Redesigning a minibinder for a family 1 glycosyl transferase

The surface in question, on a family 1 glycosyl transferase from Bacillaceae, is part helix and part loop. The helices expose aromatic and aliphatic side chains flanked by charges, while the loops offer backbone groups for hydrogen bonding. An 82-residue minibinder covers it with two helices and a C-terminal tail.

Target sequence: MKVLFVYYLPSGGVETLNRQRCKALKEAGIFCELLYMQQGTGYHNICDIPVYVTNDNQEIKLLLEKQNYSAVMICSDHLFLKRIRELGYSGPLLYEIQGLGTEKEARNWMVSAQPFIQTYANAVFYPRTSHLEQLCQTFIPNVKSYSFHNCFDTDHFHYVTSTFHAKNPIIGWVGRLEPNKNWYGFLQLVNMILSKNSNINVWMFQDATLASESEKTKFQQFIQQHHLEEIVTVHSNIPHQEMAIYYSIIADSGGFLCATSQVEGFGYAVVEAMSCQCPVVSTDSDGIRSFLTHNETGKIINIDDLDKATSECLEVFNNAEMKNQLVKQANKKIKSTLDPKKYNENFTKMLKQISQKS

Starting binder: SFESEDELIEKLEEMREIFFDNAGDFGEKQQEILKRAKENGGEMTEEDKKLKEKYESQYEKVHNAFFQFLGEYGPDYDVFYI

Co-folded model of the target and the binder:
Amino acid sequence: MKVLFVYYLPSGGVETLNRQRCKALKEAGIFCELLYMQQGTGYHNICDIPVYVTNDNQEIKLLLEKQNYSAVMICSDHLFLKRIRELGYSGPLLYEIQGLGTEKEARNWMVSAQPFIQTYANAVFYPRTSHLEQLCQTFIPNVKSYSFHNCFDTDHFHYVTSTFHAKNPIIGWVGRLEPNKNWYGFLQLVNMILSKNSNINVWMFQDATLASESEKTKFQQFIQQHHLEEIVTVHSNIPHQEMAIYYSIIADSGGFLCATSQVEGFGYAVVEAMSCQCPVVSTDSDGIRSFLTHNETGKIINIDDLDKATSECLEVFNNAEMKNQLVKQANKKIKSTLDPKKYNENFTKMLKQISQKS
Amino acid sequence: SFESEDELIEKLEEMREIFFDNAGDFGEKQQEILKRAKENGGEMTEEDKKLKEKYESQYEKVHNAFFQFLGEYGPDYDVFYI
Repeated sequence: MKVLFVYYLPSGGVETLNRQRCKALKEAGIFCELLYMQQGTGYHNICDIPVYVTNDNQEIKLLLEKQNYSAVMICSDHLFLKRIRELGYSGPLLYEIQGLGTEKEARNWMVSAQPFIQTYANAVFYPRTSHLEQLCQTFIPNVKSYSFHNCFDTDHFHYVTSTFHAKNPIIGWVGRLEPNKNWYGFLQLVNMILSKNSNINVWMFQDATLASESEKTKFQQFIQQHHLEEIVTVHSNIPHQEMAIYYSIIADSGGFLCATSQVEGFGYAVVEAMSCQCPVVSTDSDGIRSFLTHNETGKIINIDDLDKATSECLEVFNNAEMKNQLVKQANKKIKSTLDPKKYNENFTKMLKQISQKS
Repeated sequence: SFESEDELIEKLEEMREIFFDNAGDFGEKQQEILKRAKENGGEMTEEDKKLKEKYESQYEKVHNAFFQFLGEYGPDYDVFYI
């Protein structure tokens, strides 16, 4: 079976999902290709998956005629549902929902999308979350729907033994120097931890990204003002496939990954750390609540309450049995929820049912 | 081009507001046309067919501008990608 995944551009969580599910589905005998309307920041991550970048009707029409796809999945772009039918695609067509913004934004989106989905799509599918399920029940109750968790590449992100021997526990942080990642709140927490336990090191992993000169200056001034030069190590542009080693070293040090993002979900850093048996301390967000439960699979903190956040971090250092239970339950949660084999079973069942109806 | 991430984020927030307002407006106008078609035995008038094409074209212009901007300048924030 050969399938096509369609999205606006190769950026964000959909790009990461596409790479991981295409790898997983290949093991089930489902060969995946990617169509993006334009370039994006994640394009360089794509290898070993046929990818097409075009918004030209003639090129898309020729692709559809040549490849004879068993099904096409379109994420979010409900106008493309009409467009692909007009280009002559008559096969199974699915609308995928991965997220539609705020509750108000999602309602506005679904009012605009509803007649396109009902007219042109054979089914919808989305990750198993209560809010997406309710959204589909409200706006498209008569459209065949499939709900199952996204997959995650647990074969790549797992604990890896290293010869590196940390002298002190390491607190890891992943992100850009930008207000939304909240490096400032993170470093305030580091100072509080240091005031209670002087034997830590900090590893900050930065992506190659746009950063304001004012943020760079504020960061450097904070490091100097608080004498963190010997505590904080900045790792720049670490290849994503190498991060499993770093999460494993952090875990072996007796440390944890600390996530402080406020605006978007943690993408994959929290899940990656959990899969590498690295403890996680994270601020609250909608995305991580699916996998992170306070004092069960990790720690959830409020960065605006530094005293309490510090106490939660110190408990990870000081209570090895609790830390080990968090890591075990986190790894179990990831394997039970995001297992690629479960994704393949659900996806294959969906394709078989949709192919029987077409 | 942008001199800072703060300037980029401010621009993205402005464009996002326009984008979702445009989606809501399109959705409402589309529902009005569908309601008239239902009242007319499931048939759109020629005037409503032309309006539908006009509204789809207007929606598409704002939609494409937003994603073209994201493709060129967009930060790796899932909140801006729909």

Every structure and outcome here comes from computation, and none from a laboratory measurement. Mutations are always in the binder, and each trial is compared with the running best, initially the starting design.

1. Tyr59→Val, Phe67→Ala and Asp76→Phe are predicted to diminish binding sharply. The binder shifts, and position 59, in its second helix, leaves target His78 and Leu79 for Ser112 and Phe116, which binder Phe26 no longer reaches. Ala67 keeps that position's partners, and Phe76 finds target Arg176 and Leu210, apparently too little compensation.

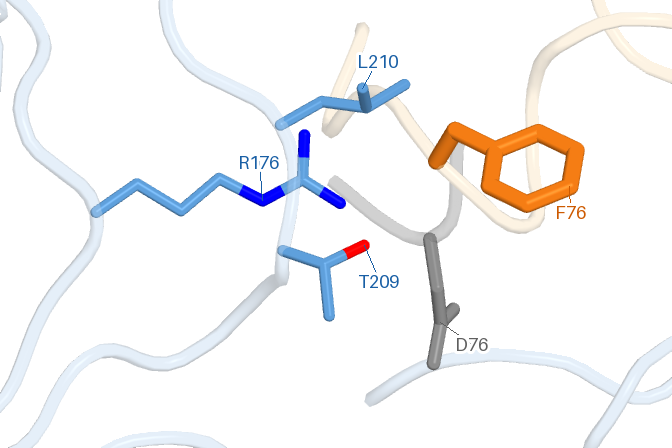
Asp76→Phe near target Arg176, Thr209 and Leu210, with the old binder laid onto the new pose, the old side chain gray, the new one orange and the target blue. These views use one predicted model apiece and draw its polar contacts as dashes; the description keeps to bonds found in a majority of the models.

2. Glu56→Lys, Tyr59→Phe and Asp78→Glu are computed to be highly unfavorable. Position 56 trades a salt bridge with target Lys82 for a meeting of positive charges, a likely cost. In the tail, Glu78 loses aspartate's hydrogen bond to the backbone of target Gly13, while Phe59 keeps tyrosine's neighbors.

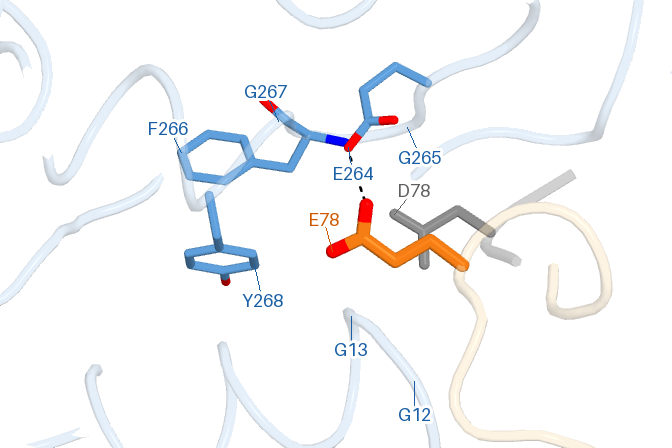
Asp78→Glu beside target Gly13, Glu264 and Tyr268.

3. With Gln31→Met, Tyr59→Met and Tyr77→Lys, the modelled interaction gets much weaker. Met31 cannot donate glutamine's hydrogen bond to the backbone of target Val111. Flexible chains also replace rings: Met59 keeps target Leu79 but loses His78, and Lys77 gives up target Glu178.

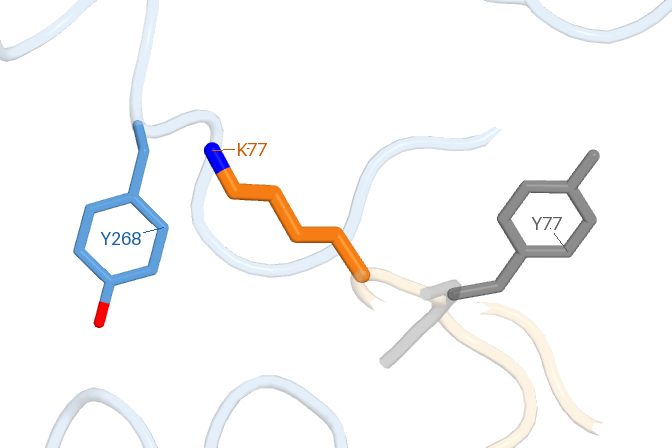
Tyr77→Lys with target Tyr268, the old binder superimposed on the new pose.

4. Gly24→Gln, Leu70→Ile and Tyr77→Thr are expected to give a weaker binder. Gln24 gains a hydrogen bond to target Asn108, Ile70 stays peripheral, and Thr77 moves from target Glu178 to Arg176. These contacts do not readily explain the decline.

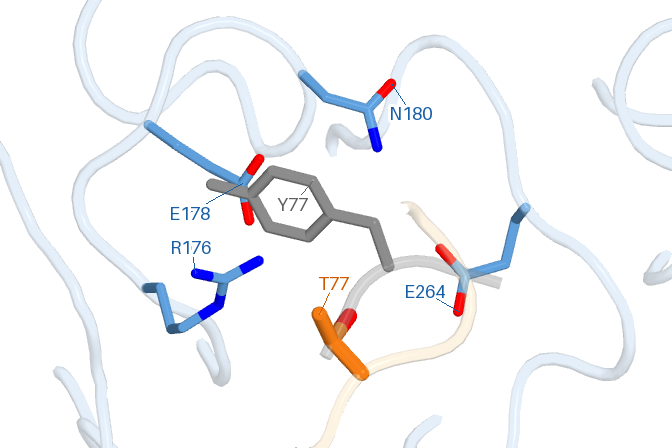
Tyr77→Thr among target Arg176, Glu178, Asn180 and Glu264.

5. Glu56→Trp, Leu70→Phe and Tyr77→Ile greatly diminish predicted binding. In a shifted pose, Trp56 lies against target Pro115, Phe116 and Tyr120, Ile77 meets target Leu210, and Phe70 remains at the fringe. The salt bridge to target Lys82 is lost again, suggesting that hydrophobic bulk is a poor substitute.

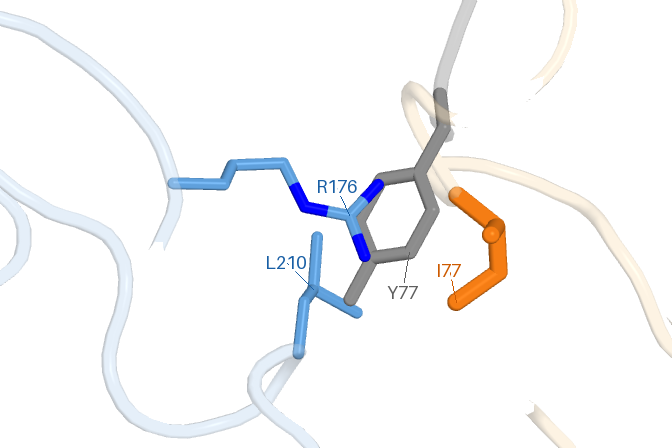
Tyr77→Ile near target Arg176 and Leu210, the old binder overlaid on the new pose.

6. Lys52→Met, Tyr59→Gly and Phe67→Gln are computed to be strongly unfavorable. Met52 removes a like charge near target Lys82, and Gln67 adds contact with target Met37. Gly59, however, has no side chain to cover target His78 and Leu79, and may loosen its helix. The pose moves, and the starting design remains the running best.

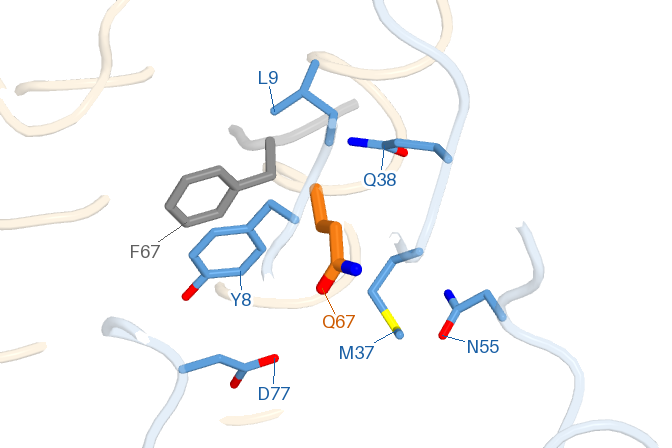
Phe67→Gln beside target Tyr8, Met37 and Gln38.

7. Glu32→Pro, His63→Gln and Val79→Pro are predicted to boost binding, and this becomes the running best. Position 63 moves from target Tyr8 to Leu79. Neither proline makes lasting contact, but the binder settles differently, bringing its Ile9 against target Leu210 and Ser212 and its Gly24 into a backbone hydrogen bond with target Asn108. The prolines may act by reshaping the backbone, though no mutation can be credited alone.

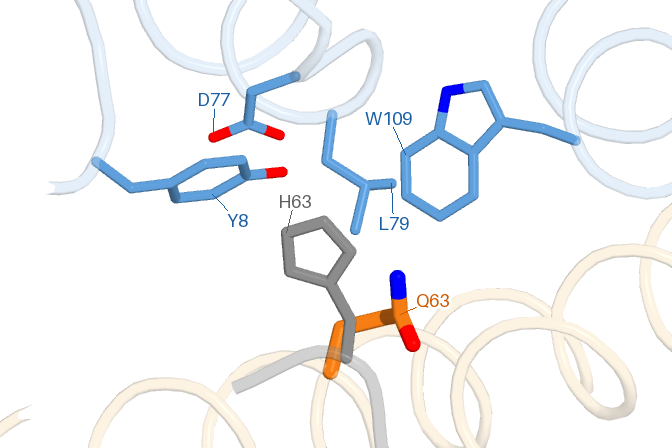
His63→Gln with target Tyr8, Asp77, Leu79 and Trp109.

8. Ile9→Val, Ala23→Asn and Asp76→Asn make the modelled interaction far weaker. The shorter Val9 keeps target Ser212 but loses Leu210 and Ala211. Asn76 still bonds to target Thr41 but leaves Thr209, and binder Phe80 loses its backbone bond to target Gly101. A new hydrogen bond from Asn23 to target Ser112 seems not to offset this.

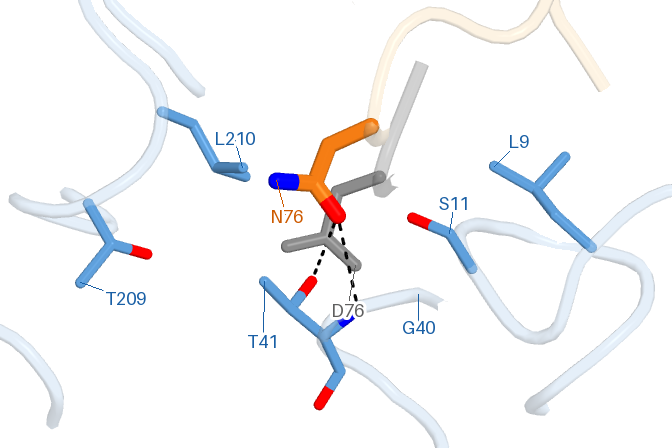
Asp76→Asn near target Thr41, Thr209 and Leu210.

9. Glu5→Asn, Tyr59→Phe and Lys61→Ala yield what is expected to be a stronger binder, and all are carried forward. Glu5 paired with target Lys216 but sat near the like charge of target Glu213. Neutral Asn5 instead bonds to the backbone of target Ala211, and the binder's backbone at positions 5 and 6 now bonds to target Glu213. Phe59 gives up hydrogen bonds to target His78 and Ser112 and nestles against target Leu79 and Trp109, a fitting place for a nonpolar ring. Position 61 stays outside the interface.

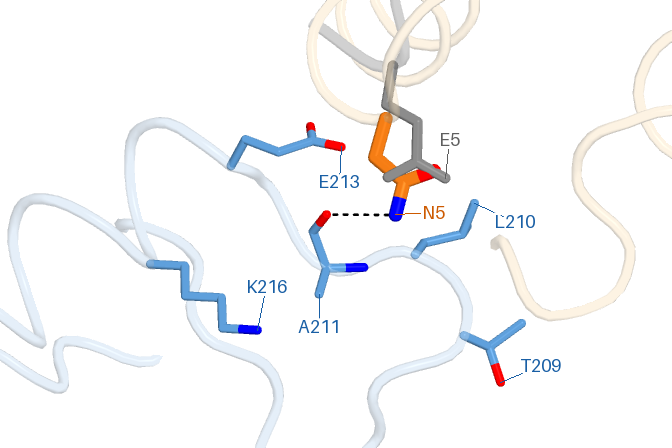
Glu5→Asn beside target Ala211, Glu213 and Lys216.

10. Asn5→Glu, Gln30→His and Tyr81→Gly are predicted to diminish binding. Restoring Glu5 returns a negative charge beside target Glu213, consistent with a preference for asparagine. Other losses may contribute: His30 lacks glutamine's bond to the backbone of target Ser112, and Gly81 loses the ring's contact with target Gly101 and Thr102.

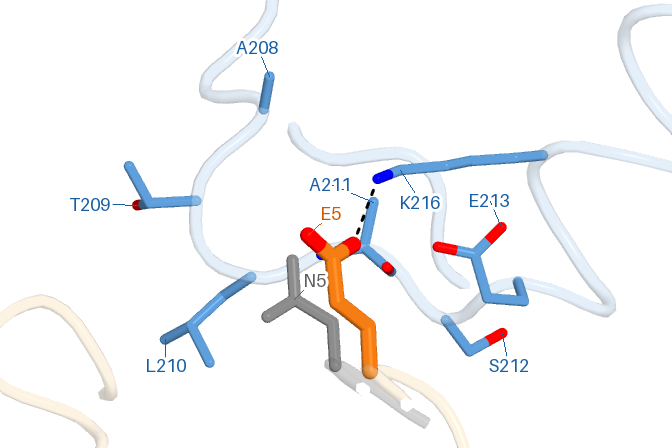
Asn5→Glu with target Ala211, Ser212, Glu213 and Lys216.

11. Leu8→His, Phe59→Tyr and Phe80→Trp are computed to be unfavorable. Tyr59 recovers its hydrogen bonds, and Trp80 keeps phenylalanine's contacts while adding target Tyr7. Meanwhile, His8 loses a glancing contact with target Leu210, and binder Asn5 and Asp6 lose their backbone bonds to target Glu213. That loosening of the first helix may outweigh the gains.

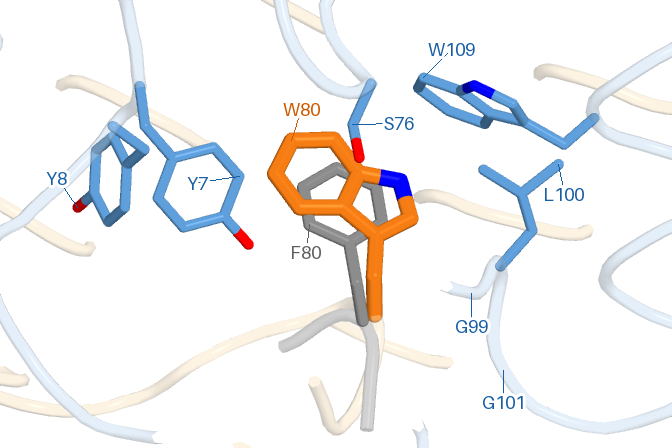
Phe80→Trp among target Tyr7, Tyr8, Leu100 and Trp109.

12. After Asp6→Leu, Phe20→Ala and Tyr81→Trp, the design is expected to be a much weaker binder. Leucine cannot reproduce Asp6's hydrogen bonds to target Ser212, Ser214 and the nearby backbone. Ala20 falls short of target Leu100 and Trp109, and Trp81 moves from target Gly101 and Thr102 toward Val14, Gln98 and Tyr268. Any of these could be costly.

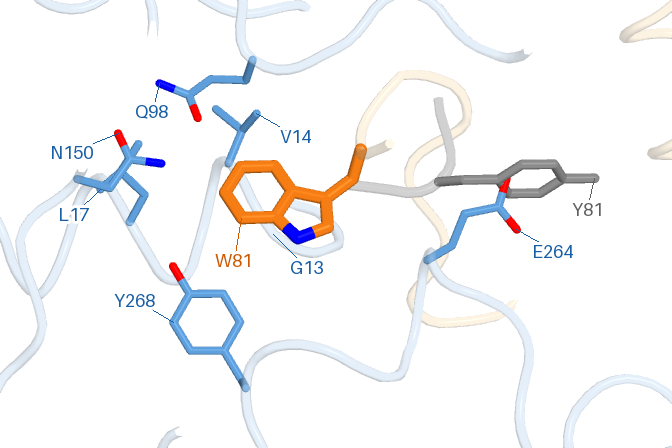
Tyr81→Trp near target Val14, Leu17, Gln98 and Tyr268.

13. With Arg16→Lys, Phe19→Leu and Glu28→Ile, the modelled interaction gets stronger, giving a new running best. Lys16 preserves the salt bridge to target Glu105, Leu19 still rests on target Trp109, and Ile28 only grazes target Val111. Elsewhere, binder Gln30 gains target Pro115 and binder Phe59 gains target His78. A subtly closer fit is plausible, but the mutated residues' own contacts explain little.

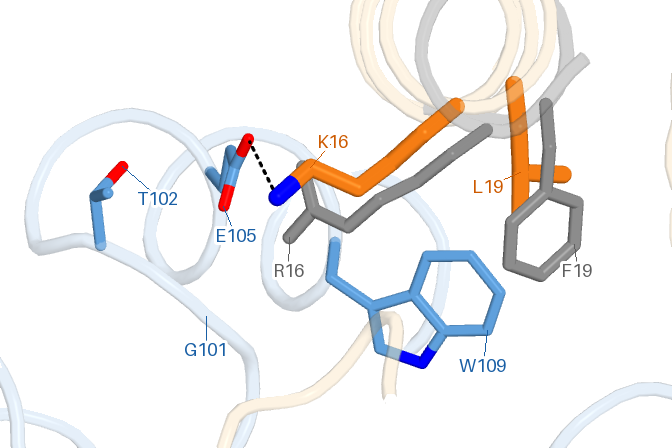
Arg16→Lys and Phe19→Leu beside target Glu105 and Trp109.

14. Leu8→Glu, Leu19→Gly and Phe80→Arg are predicted to diminish binding severely. The binder cannot be placed reliably, so its new contacts are unknown. Previously, Leu8 touched target Leu210, Leu19 met target Trp109, and Phe80 sat among target Tyr8, Leu100 and Trp109. Charges and glycine probably suit these nonpolar sites poorly.

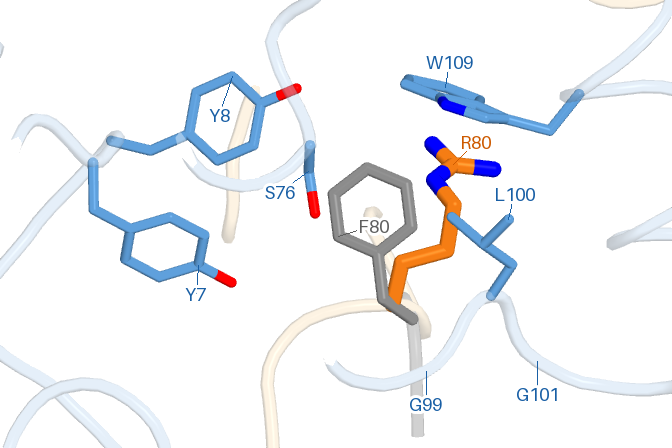
Phe80→Arg with target Tyr8, Ser76, Leu100 and Trp109.

The overall best is the design from trial 13, which also carries the mutations of trials 7 and 9. It is expected to be a much stronger binder than the start, and its interface is predicted with confidence.

Final binder: SFESNDELIEKLEEMKEILFDNAGDFGIKQQPILKRAKENGGEMTEEDKKLKEKYESQFEAVQNAFFQFLGEYGPDYDPFYI

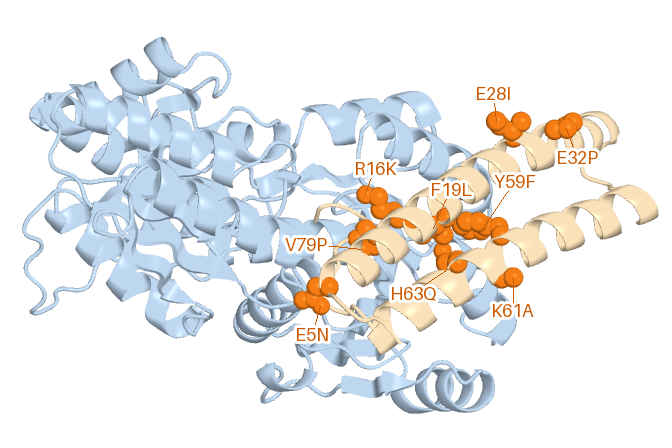
The whole final complex, with the target pale blue, the binder pale orange and side chains that differ from the start as orange spheres.

What does this target want? Because mutations came in groups, individual preferences are inferences. The predictions favor nonpolar binder side chains around target Trp109: Leu19, Phe20, Phe59 and Phe80. At the start of the binder's first helix, they favor neutral Asn5 and short, polar Asp6 for hydrogen bonding along target Ala211 to Ser214, with binder Leu8 and Ile9 covering target Leu210. They also favor a positive residue at 16 facing target Glu105, a negative one at 56 facing target Lys82, and a tail that retains Asp76, Tyr77 and Tyr81. They disfavor losing the rings at 20 and 59, placing like charges beside target Lys82 or at binder position 5, replacing polar anchors with hydrophobic bulk, and putting charge into the site that binder Phe80 fills.